# Mutational analysis of an antibody Fv designed against a CZB domain-containing protein

The target was a CZB domain-containing protein from Oceanimonas, possibly a single domain of it. Its modelled binding site comprised helices and neighbouring loops, with a nonpolar patch set among charged residues.

Target sequence: MRQVIQRNAAVAFLEAVKLDHAVWKSDIYQRIEQQQFEQPVSTHTECRLGKWYYEGRGARLYSHLSSYRNLEGGHKRVHEQGALALTAFAAGEVEEGLACLQAMEAASLDVTRQLEALGGEAIDAA

Starting Fv: VH: EVQLVESGGGLVQPGGSLRLSCAASGYNFKYVPIHWVRQAPGKGLEWIGGIYPKNGETIFSPKFKGRFTISADTSKNTAYLQMNSLRAEDTAVYYCARAYLDNILAYWGQGTLVTVSS VL: DIQMTQSPSSLSASVGDRVTITCRASSSSRRIDVHWYQQKPGKAPKLLIYSDDWLLSGVPSRFSGSRSGTDFTLTISSLQPEDFATYYCQQSYEGITFGQGTKVEIK

Computed backbone of the complex, before any changes:
Amino acid sequence: MRQVIQRNAAVAFLEAVKLDHAVWKSDIYQRIEQQQFEQPVSTHTECRLGKWYYEGRGARLYSHLSSYRNLEGGHKRVHEQGALALTAFAAGEVEEGLACLQAMEAASLDVTRQLEALGGEAIDAA
Amino acid sequence: EVQLVESGGGLVQPGGSLRLSCAASGYNFKYVPIHWVRQAPGKGLEWIGGIYPKNGETIFSPKFKGRFTISADTSKNTAYLQMNSLRAEDTAVYYCARAYLDNILAYWGQGTLVTVSS
Amino acid sequence: DIQMTQSPSSLSASVGDRVTITCRASSSSRRIDVHWYQQKPGKAPKLLIYSDDWLLSGVPSRFSGSRSGTDFTLTISSLQPEDFATYYCQQSYEGITFGQGTKVEIK
Repeated sequence: MRQVIQRNAAVAFLEAVKLDHAVWKSDIYQRIEQQQFEQPVSTHTECRLGKWYYEGRGARLYSHLSSYRNLEGGHKRVHEQGALALTAFAAGEVEEGLACLQAMEAASLDVTRQLEALGGEAIDAA
Repeated sequence: EVQLVESGGGLVQPGGSLRLSCAASGYNFKYVPIHWVRQAPGKGLEWIGGIYPKNGETIFSPKFKGRFTISADTSKNTAYLQMNSLRAEDTAVYYCARAYLDNILAYWGQGTLVTVSS
Repeated sequence: DIQMTQSPSSLSASVGDRVTITCRASSSSRRIDVHWYQQKPGKAPKLLIYSDDWLLSGVPSRFSGSRSGTDFTLTISSLQPEDFATYYCQQSYEGITFGQGTKVEIK
């Protein structure tokens, strides 16, 4: 049935986005360890989730759902705090950098919760 | 402790030139963008431009592009604002400010007054 | 070019009042970030809030920010005597543009 196929595709996409986030965060930590601060990291509008959210199927299919709308703040926060952590470590401000990483991880948990909620709401809406 | 100290302000005649300095300390100057913002007496804040000291790359408000230049000397931890063809409306307090993230200005100097008057 | 239109240009309020300052962006782009600064007479501006609603460390929790479409709001939930100042919004999506400022006077 079309509903089962759409559900499985939506769940697979949301799981891929969680992995993309883990990889993105891993890159932040690796850059800090290697002291590589010069290249920009992707912003929340430039990643796969961001493109899906602002310009893609997410915006077209799910923009009426509360968990969809709630994604934006946390997603933006992950990218901003990760970028700010790089700036702080580049400046030699280790304590500020660590606080930024903590904020990034907290926002990442919020995004994960909203993605899980969206999976449930998307199924109900389909 | 992050510290930004502007200097080089003073009285200058119309048509003159002036170079302002922003001495930075307490952080790794090379890797953090620094900006110039001015405020005319009794008026609001007006962004001039910024620089990334490591590579010298600049960005300017369209209003100031061509009239003012921004540079940095990483060996002295100092940014500069070169102002040419000064006019009375350029009378202002000039601040330098360090980026918190690219275009977010968390740390400010106390400012230096530039007066353009005959 | 993104213009930030701030309102009101000035206001008077009593200690304990809730104060709301609004900034409107000339562009509807959802990529616009707004930051809020406090400036006391004779002093440099001080960053309070960045990215619409994130309080900088050390800023009292009575300050909050929000956005709705092209409208960005700074709220002081219970005005204190030390909050007498001029407040500026600033966008950072396309260069830097400041609002014209809002002077808050304590009655």

Residues were numbered sequentially along each chain, not by an antibody scheme. None of these binders was made or assayed; both structures and binding effects were predicted. Each round was compared with the parent sequence, the best design up to that point.

## Heavy lysine 54 to arginine and light tyrosine 50 to asparagine

Mutating heavy lysine 54 to arginine and light tyrosine 50 to asparagine was predicted to weaken binding greatly. Heavy Lys54, in CDR-H2, had formed a salt bridge with target Glu38, and light framework Tyr50 had hydrogen-bonded to target Gln81. Arginine kept the charge, whereas asparagine may have lacked tyrosine's reach. The variant could not be placed reliably, however, and neither mutation was tried alone.

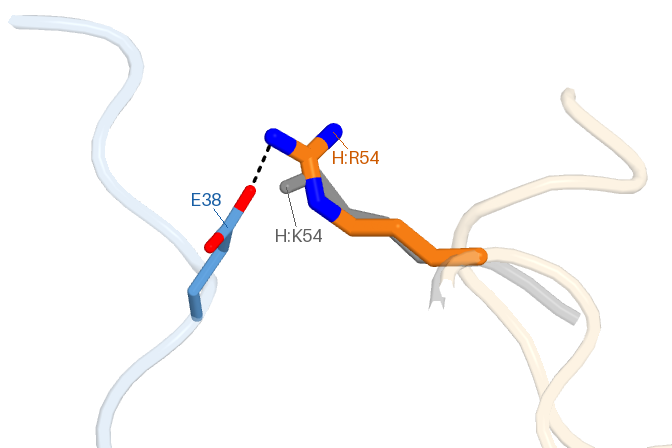
Heavy lysine 54 (gray) to arginine (orange), beside target Glu38 (blue). Each close-up shows one of several predicted models, with close polar atoms joined by dashes; a bond that most other predictions lack is treated as absent in the text.

## Heavy asparagine 28 to methionine

Heavy asparagine 28 to methionine, in CDR-H1, was predicted to be severely damaging. The asparagine had hydrogen-bonded to the backbone of target Ala90 and rested against Ala91, with which it also shared a main-chain hydrogen bond. No dependable complex emerged, but a long, flexible side chain may have fitted poorly so near the target backbone.

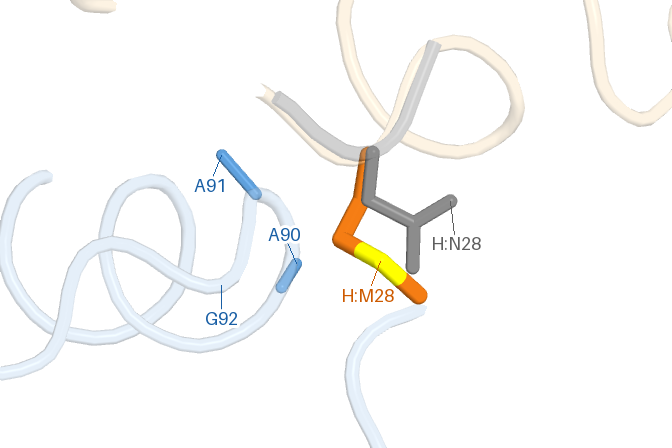
Heavy asparagine 28 to methionine, overlaid on the parent pose with target Ala90, Ala91 and Gly92.

## Heavy leucine 101 to histidine and light aspartate 53 to serine

Together, heavy leucine 101 to histidine and light aspartate 53 to serine were predicted to be tolerated, leaving binding about unchanged. In CDR-H3, histidine covered target Ala83 and Leu84 as leucine had. In CDR-L2, serine gave up the salt bridge to target Arg77. Elsewhere, heavy Tyr52 met target Glu38 and light Trp54 left target Ala103, so gains and losses may have cancelled. The starting design remained the parent sequence.

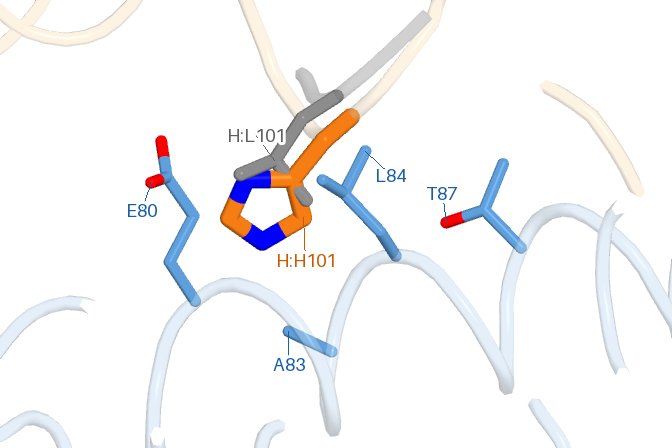
Heavy leucine 101 to histidine, with target Glu80, Ala83, Leu84 and Thr87.

## Heavy tyrosine 100 to tryptophan

Binding was predicted to diminish sharply on mutating heavy tyrosine 100 to tryptophan. This CDR-H3 tyrosine had lain against target Leu84 and hydrogen-bonded to Glu96. The larger indole may have been too bulky for the space, although the variant's placement was too uncertain to show this.

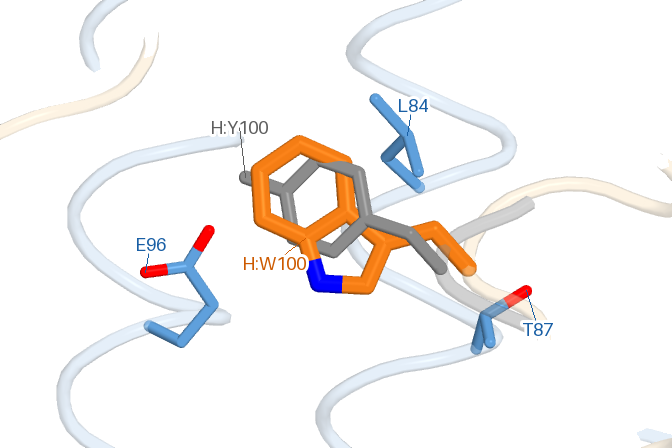
Heavy tyrosine 100 to tryptophan, with target Leu84, Thr87 and Glu96.

## Light aspartate 33 to tryptophan and tyrosine 50 to histidine

Light aspartate 33 to tryptophan, combined with light tyrosine 50 to histidine, was predicted to weaken binding substantially. Light Asp33, in CDR-L1, had paired with target Lys76 despite lying near the like-charged Glu80. Tryptophan replaced that charge with bulk, while histidine may have disturbed the hydrogen bond to target Gln81. No trustworthy pose was obtained, and either mutation could have been responsible.

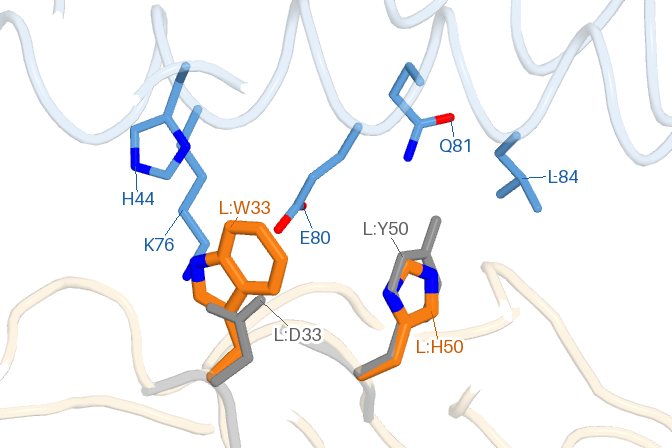
Light aspartate 33 to tryptophan and tyrosine 50 to histidine, overlaid on the parent pose near target Lys76, Glu80 and Gln81.

## Heavy tyrosine 31 to methionine and tyrosine 100 to alanine

This round changed heavy tyrosine 31 to methionine and heavy tyrosine 100 to alanine, and was predicted to be highly damaging. The CDR-H1 ring had touched target Ala90, and the CDR-H3 ring target Leu84. Removing both plausibly cost nonpolar packing, but the resulting binding mode was unresolved.

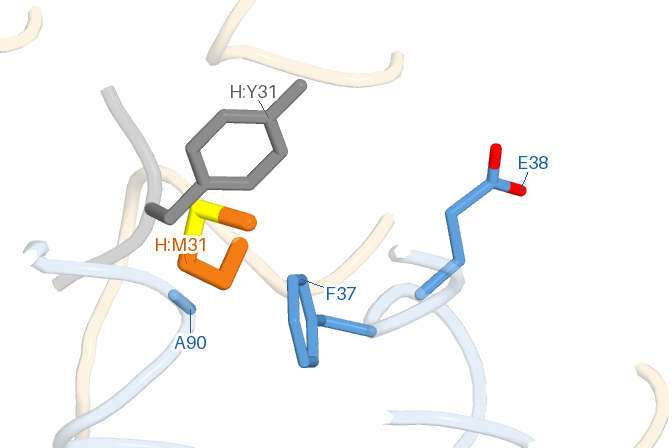
Heavy tyrosine 31 to methionine, with target Phe37, Glu38 and Ala90.

## Heavy asparagine 28 to isoleucine and light arginine 31 to lysine

Mutating heavy asparagine 28 to isoleucine and light arginine 31 to lysine was predicted to strengthen binding. Isoleucine lost the hydrogen bond to target Ala90, kept the main-chain bond to Ala91, and packed against Ala91 and Gly92. Nearby, heavy Tyr27 gained contact with target Ala91, and heavy Tyr31 with target Phe37 and Glu38. A compact, branched side chain may have seated this loop in a way methionine could not.

In CDR-L1, lysine still touched target Thr45 but lacked arginine's salt bridge to Glu55, and light Trp54 lost contact with target Ala103. Both mutations entered the parent sequence, their separate contributions unknown.

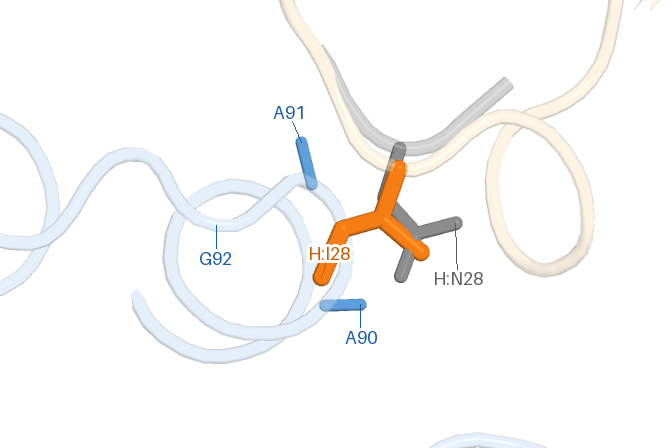
Heavy asparagine 28 to isoleucine, with target Ala90, Ala91 and Gly92.

## Heavy tyrosine 100 to leucine and light tryptophan 54 to glutamine

Heavy tyrosine 100 to leucine, paired with light tryptophan 54 to glutamine, was predicted to boost binding. Leucine retained the packing against target Leu84, a natural aliphatic partner, without the hydrogen bond to Glu96. In CDR-L2, tryptophan had leaned on target Arg77 and Gln81, whereas glutamine only grazed Arg77 and Glu80. Heavy Lys54 also stopped packing against target Glu38. These changes, mostly losses, did not explain the improvement. Both mutations were carried forward.

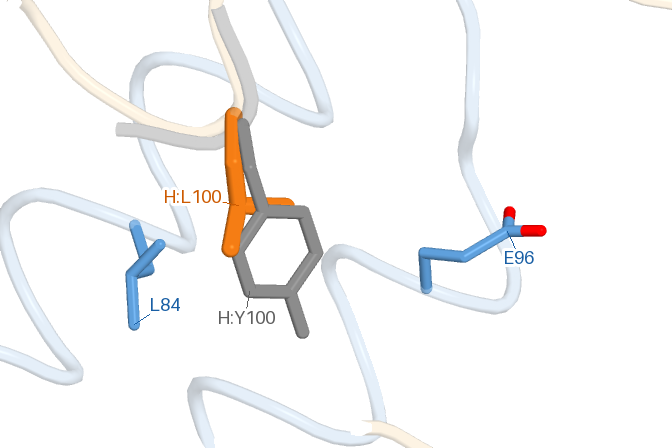
Heavy tyrosine 100 to leucine, with target Leu84 and Glu96.

## Heavy arginine 98 to tyrosine and light arginine 30 to valine

Binding was predicted to weaken markedly with heavy arginine 98 to tyrosine and light arginine 30 to valine. Heavy Arg98, in CDR-H3, had formed a salt bridge with target Glu93. Light Arg30, in CDR-L1, had formed another with target Glu72 while lying against Tyr54. Neutral replacements could sustain neither ion pair, which may explain why no convincing complex was found.

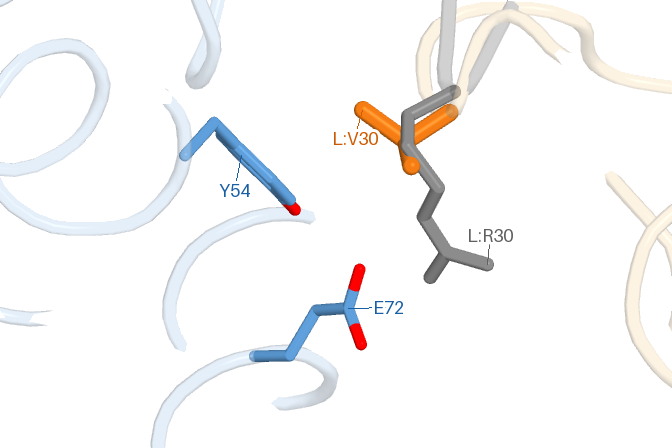
Light arginine 30 to valine, overlaid on the parent pose with target Tyr54 and Glu72.

## Heavy tyrosine 52 to lysine

Heavy tyrosine 52 to lysine, in CDR-H2, was predicted to be advantageous. Tyrosine had rested on target Glu38. Lysine made no persistent target contact, but neighbouring heavy Lys54 regained its packing against that glutamate. The benefit may therefore have been indirect, arising from a better-placed neighbour or from added positive charge near an acidic loop residue. The mutation joined the parent sequence.

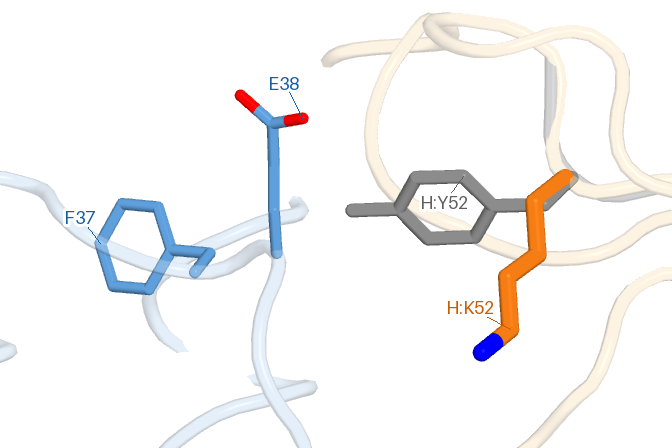
Heavy tyrosine 52 to lysine, with target Phe37 and Glu38.

## Heavy arginine 98 to tryptophan

On its own, heavy arginine 98 to tryptophan was predicted to diminish binding greatly. Tryptophan could not replace the salt bridge to target Glu93, and the Fv had no well-defined placement. Lost charge was a likely cause, though added bulk may have contributed.

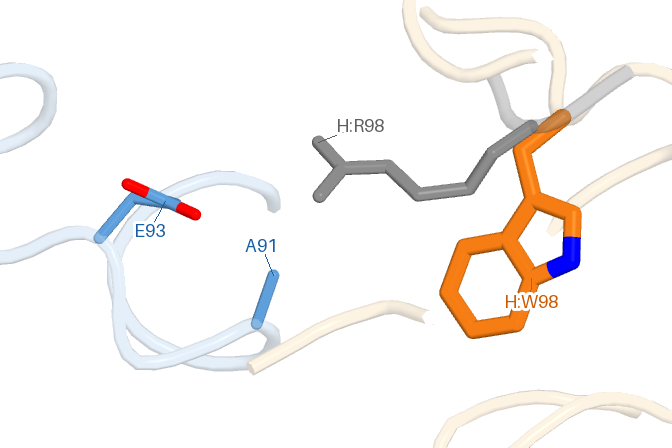
Heavy arginine 98 to tryptophan, with target Ala91 and Glu93.

## Light lysine 31 to aspartate

Changing light lysine 31 to aspartate was predicted to be severely damaging. Both residues touched target Thr45, so that contact did not account for the difference. Because the original arginine had reached target Glu55, an acid here may have met repulsion that neither basic residue faced.

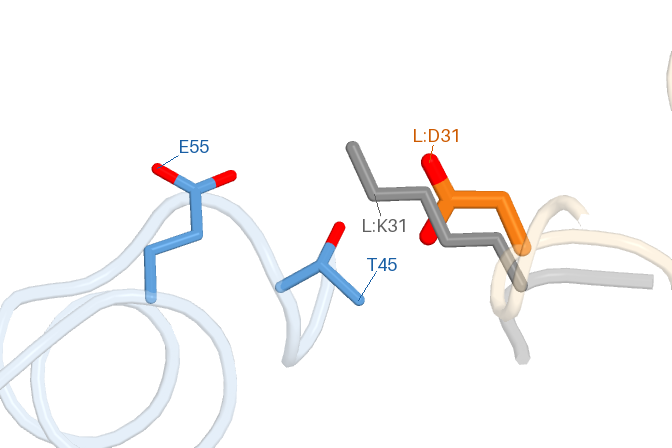
Light lysine 31 to aspartate, with target Thr45 and Glu55.

## Heavy leucine 100 to phenylalanine and tyrosine 107 to glutamine

Two CDR-H3 mutations, heavy leucine 100 to phenylalanine and heavy tyrosine 107 to glutamine, were jointly predicted to weaken binding sharply. Phenylalanine still met target Leu84, and glutamine lost only a marginal contact with target Glu93. Such small differences left the size of the effect unexplained. The ring may have fitted less well than leucine, or heavy Tyr107 may have supported the loop.

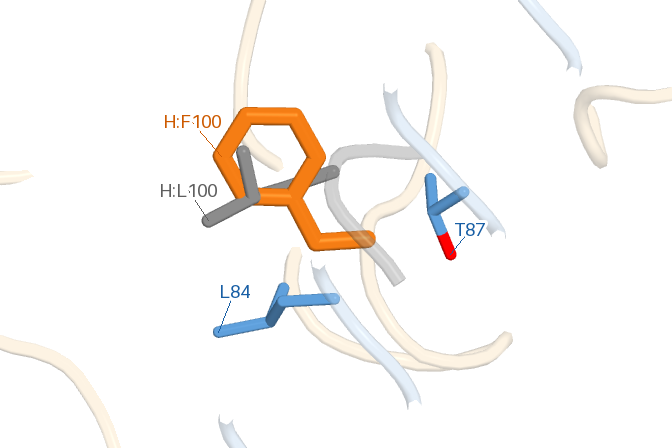
Heavy leucine 100 to phenylalanine, with target Leu84 and Thr87.

## Heavy tyrosine 31 to proline and arginine 98 to methionine

Heavy tyrosine 31 to proline with heavy arginine 98 to methionine was predicted to be highly damaging. The tyrosine had spanned target Phe37, Glu38 and Ala90, a surface that the small, backbone-constraining proline was unlikely to cover. Methionine, though long, offered no charge to target Glu93. Neither explanation could be checked, as the modelled complex was unreliable.

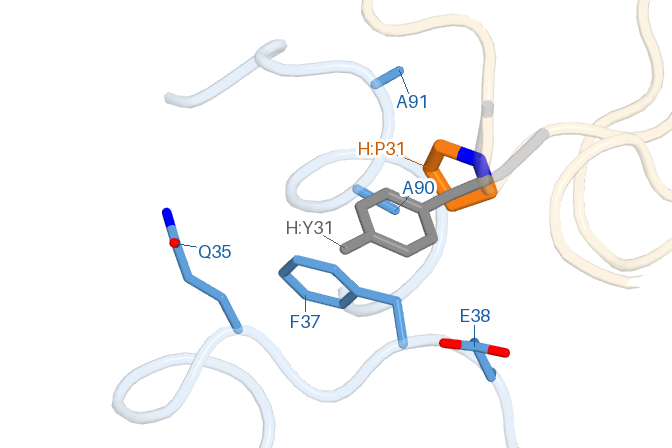
Heavy tyrosine 31 to proline, overlaid on the parent pose near target Phe37, Glu38 and Ala90.

## Heavy arginine 98 to glycine and tyrosine 107 to valine

Mutating heavy arginine 98 to glycine and heavy tyrosine 107 to valine was predicted to diminish binding substantially. Both original residues had faced target Glu93, arginine through its salt bridge and tyrosine only glancingly. The variant's position was uncertain, but losing the charge and loosening the base of CDR-H3 were plausible causes.

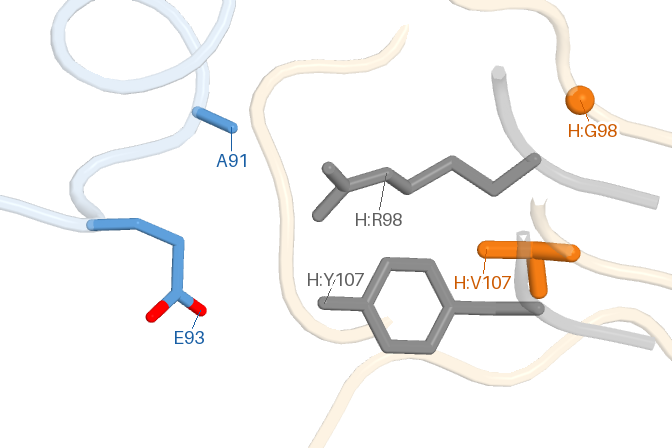
Heavy arginine 98 to glycine and tyrosine 107 to valine, with target Ala91 and Glu93.

## The resulting design and the target's preferences

The best design carried heavy Ile28, Lys52 and Leu100 with light Lys31 and Gln54, and was predicted to bind far more strongly than the starting Fv.

Final Fv: VH: EVQLVESGGGLVQPGGSLRLSCAASGYIFKYVPIHWVRQAPGKGLEWIGGIKPKNGETIFSPKFKGRFTISADTSKNTAYLQMNSLRAEDTAVYYCARALLDNILAYWGQGTLVTVSS VL: DIQMTQSPSSLSASVGDRVTITCRASSSSRKIDVHWYQQKPGKAPKLLIYSDDQLLSGVPSRFSGSRSGTDFTLTISSLQPEDFATYYCQQSYEGITFGQGTKVEIK

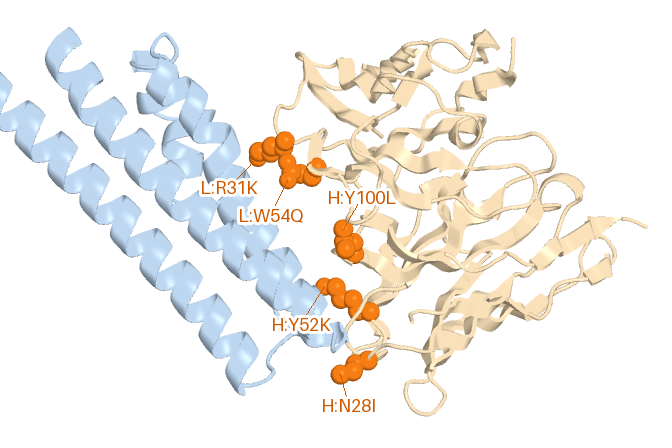
The final complex, with the target pale blue, the binder pale orange and side chains differing from the start as orange spheres.

On the heavy chain, the predictions favoured moderately sized nonpolar residues: Leu100 and Leu101 over the target's Ala83 and Leu84 patch, and Ile28 against target Ala91 and Gly92, flanked by aromatic heavy Tyr27 and Tyr31. Histidine was tolerated at heavy 101. They also favoured positive charge, with heavy Arg98 paired with target Glu93, heavy Lys54 with target Glu38, and heavy Lys52 nearby.

On the light chain, the favoured design matched charges, setting Arg30 against target Glu72, Asp33 and Asp52 against target Lys76, and a basic residue at position 31. Light Tyr50 and Ser51 hydrogen-bonded to target Gln81 and Glu80, respectively, whereas the salt bridge from light Asp53 appeared dispensable.

The predictions most directly disfavoured methionine at heavy 28, tryptophan at heavy 98 or 100, and aspartate at light 31. Every variant lacking heavy Arg98, heavy Tyr31 or light Tyr50 was also predicted to bind much more weakly, although the two tyrosines were only ever changed alongside another residue.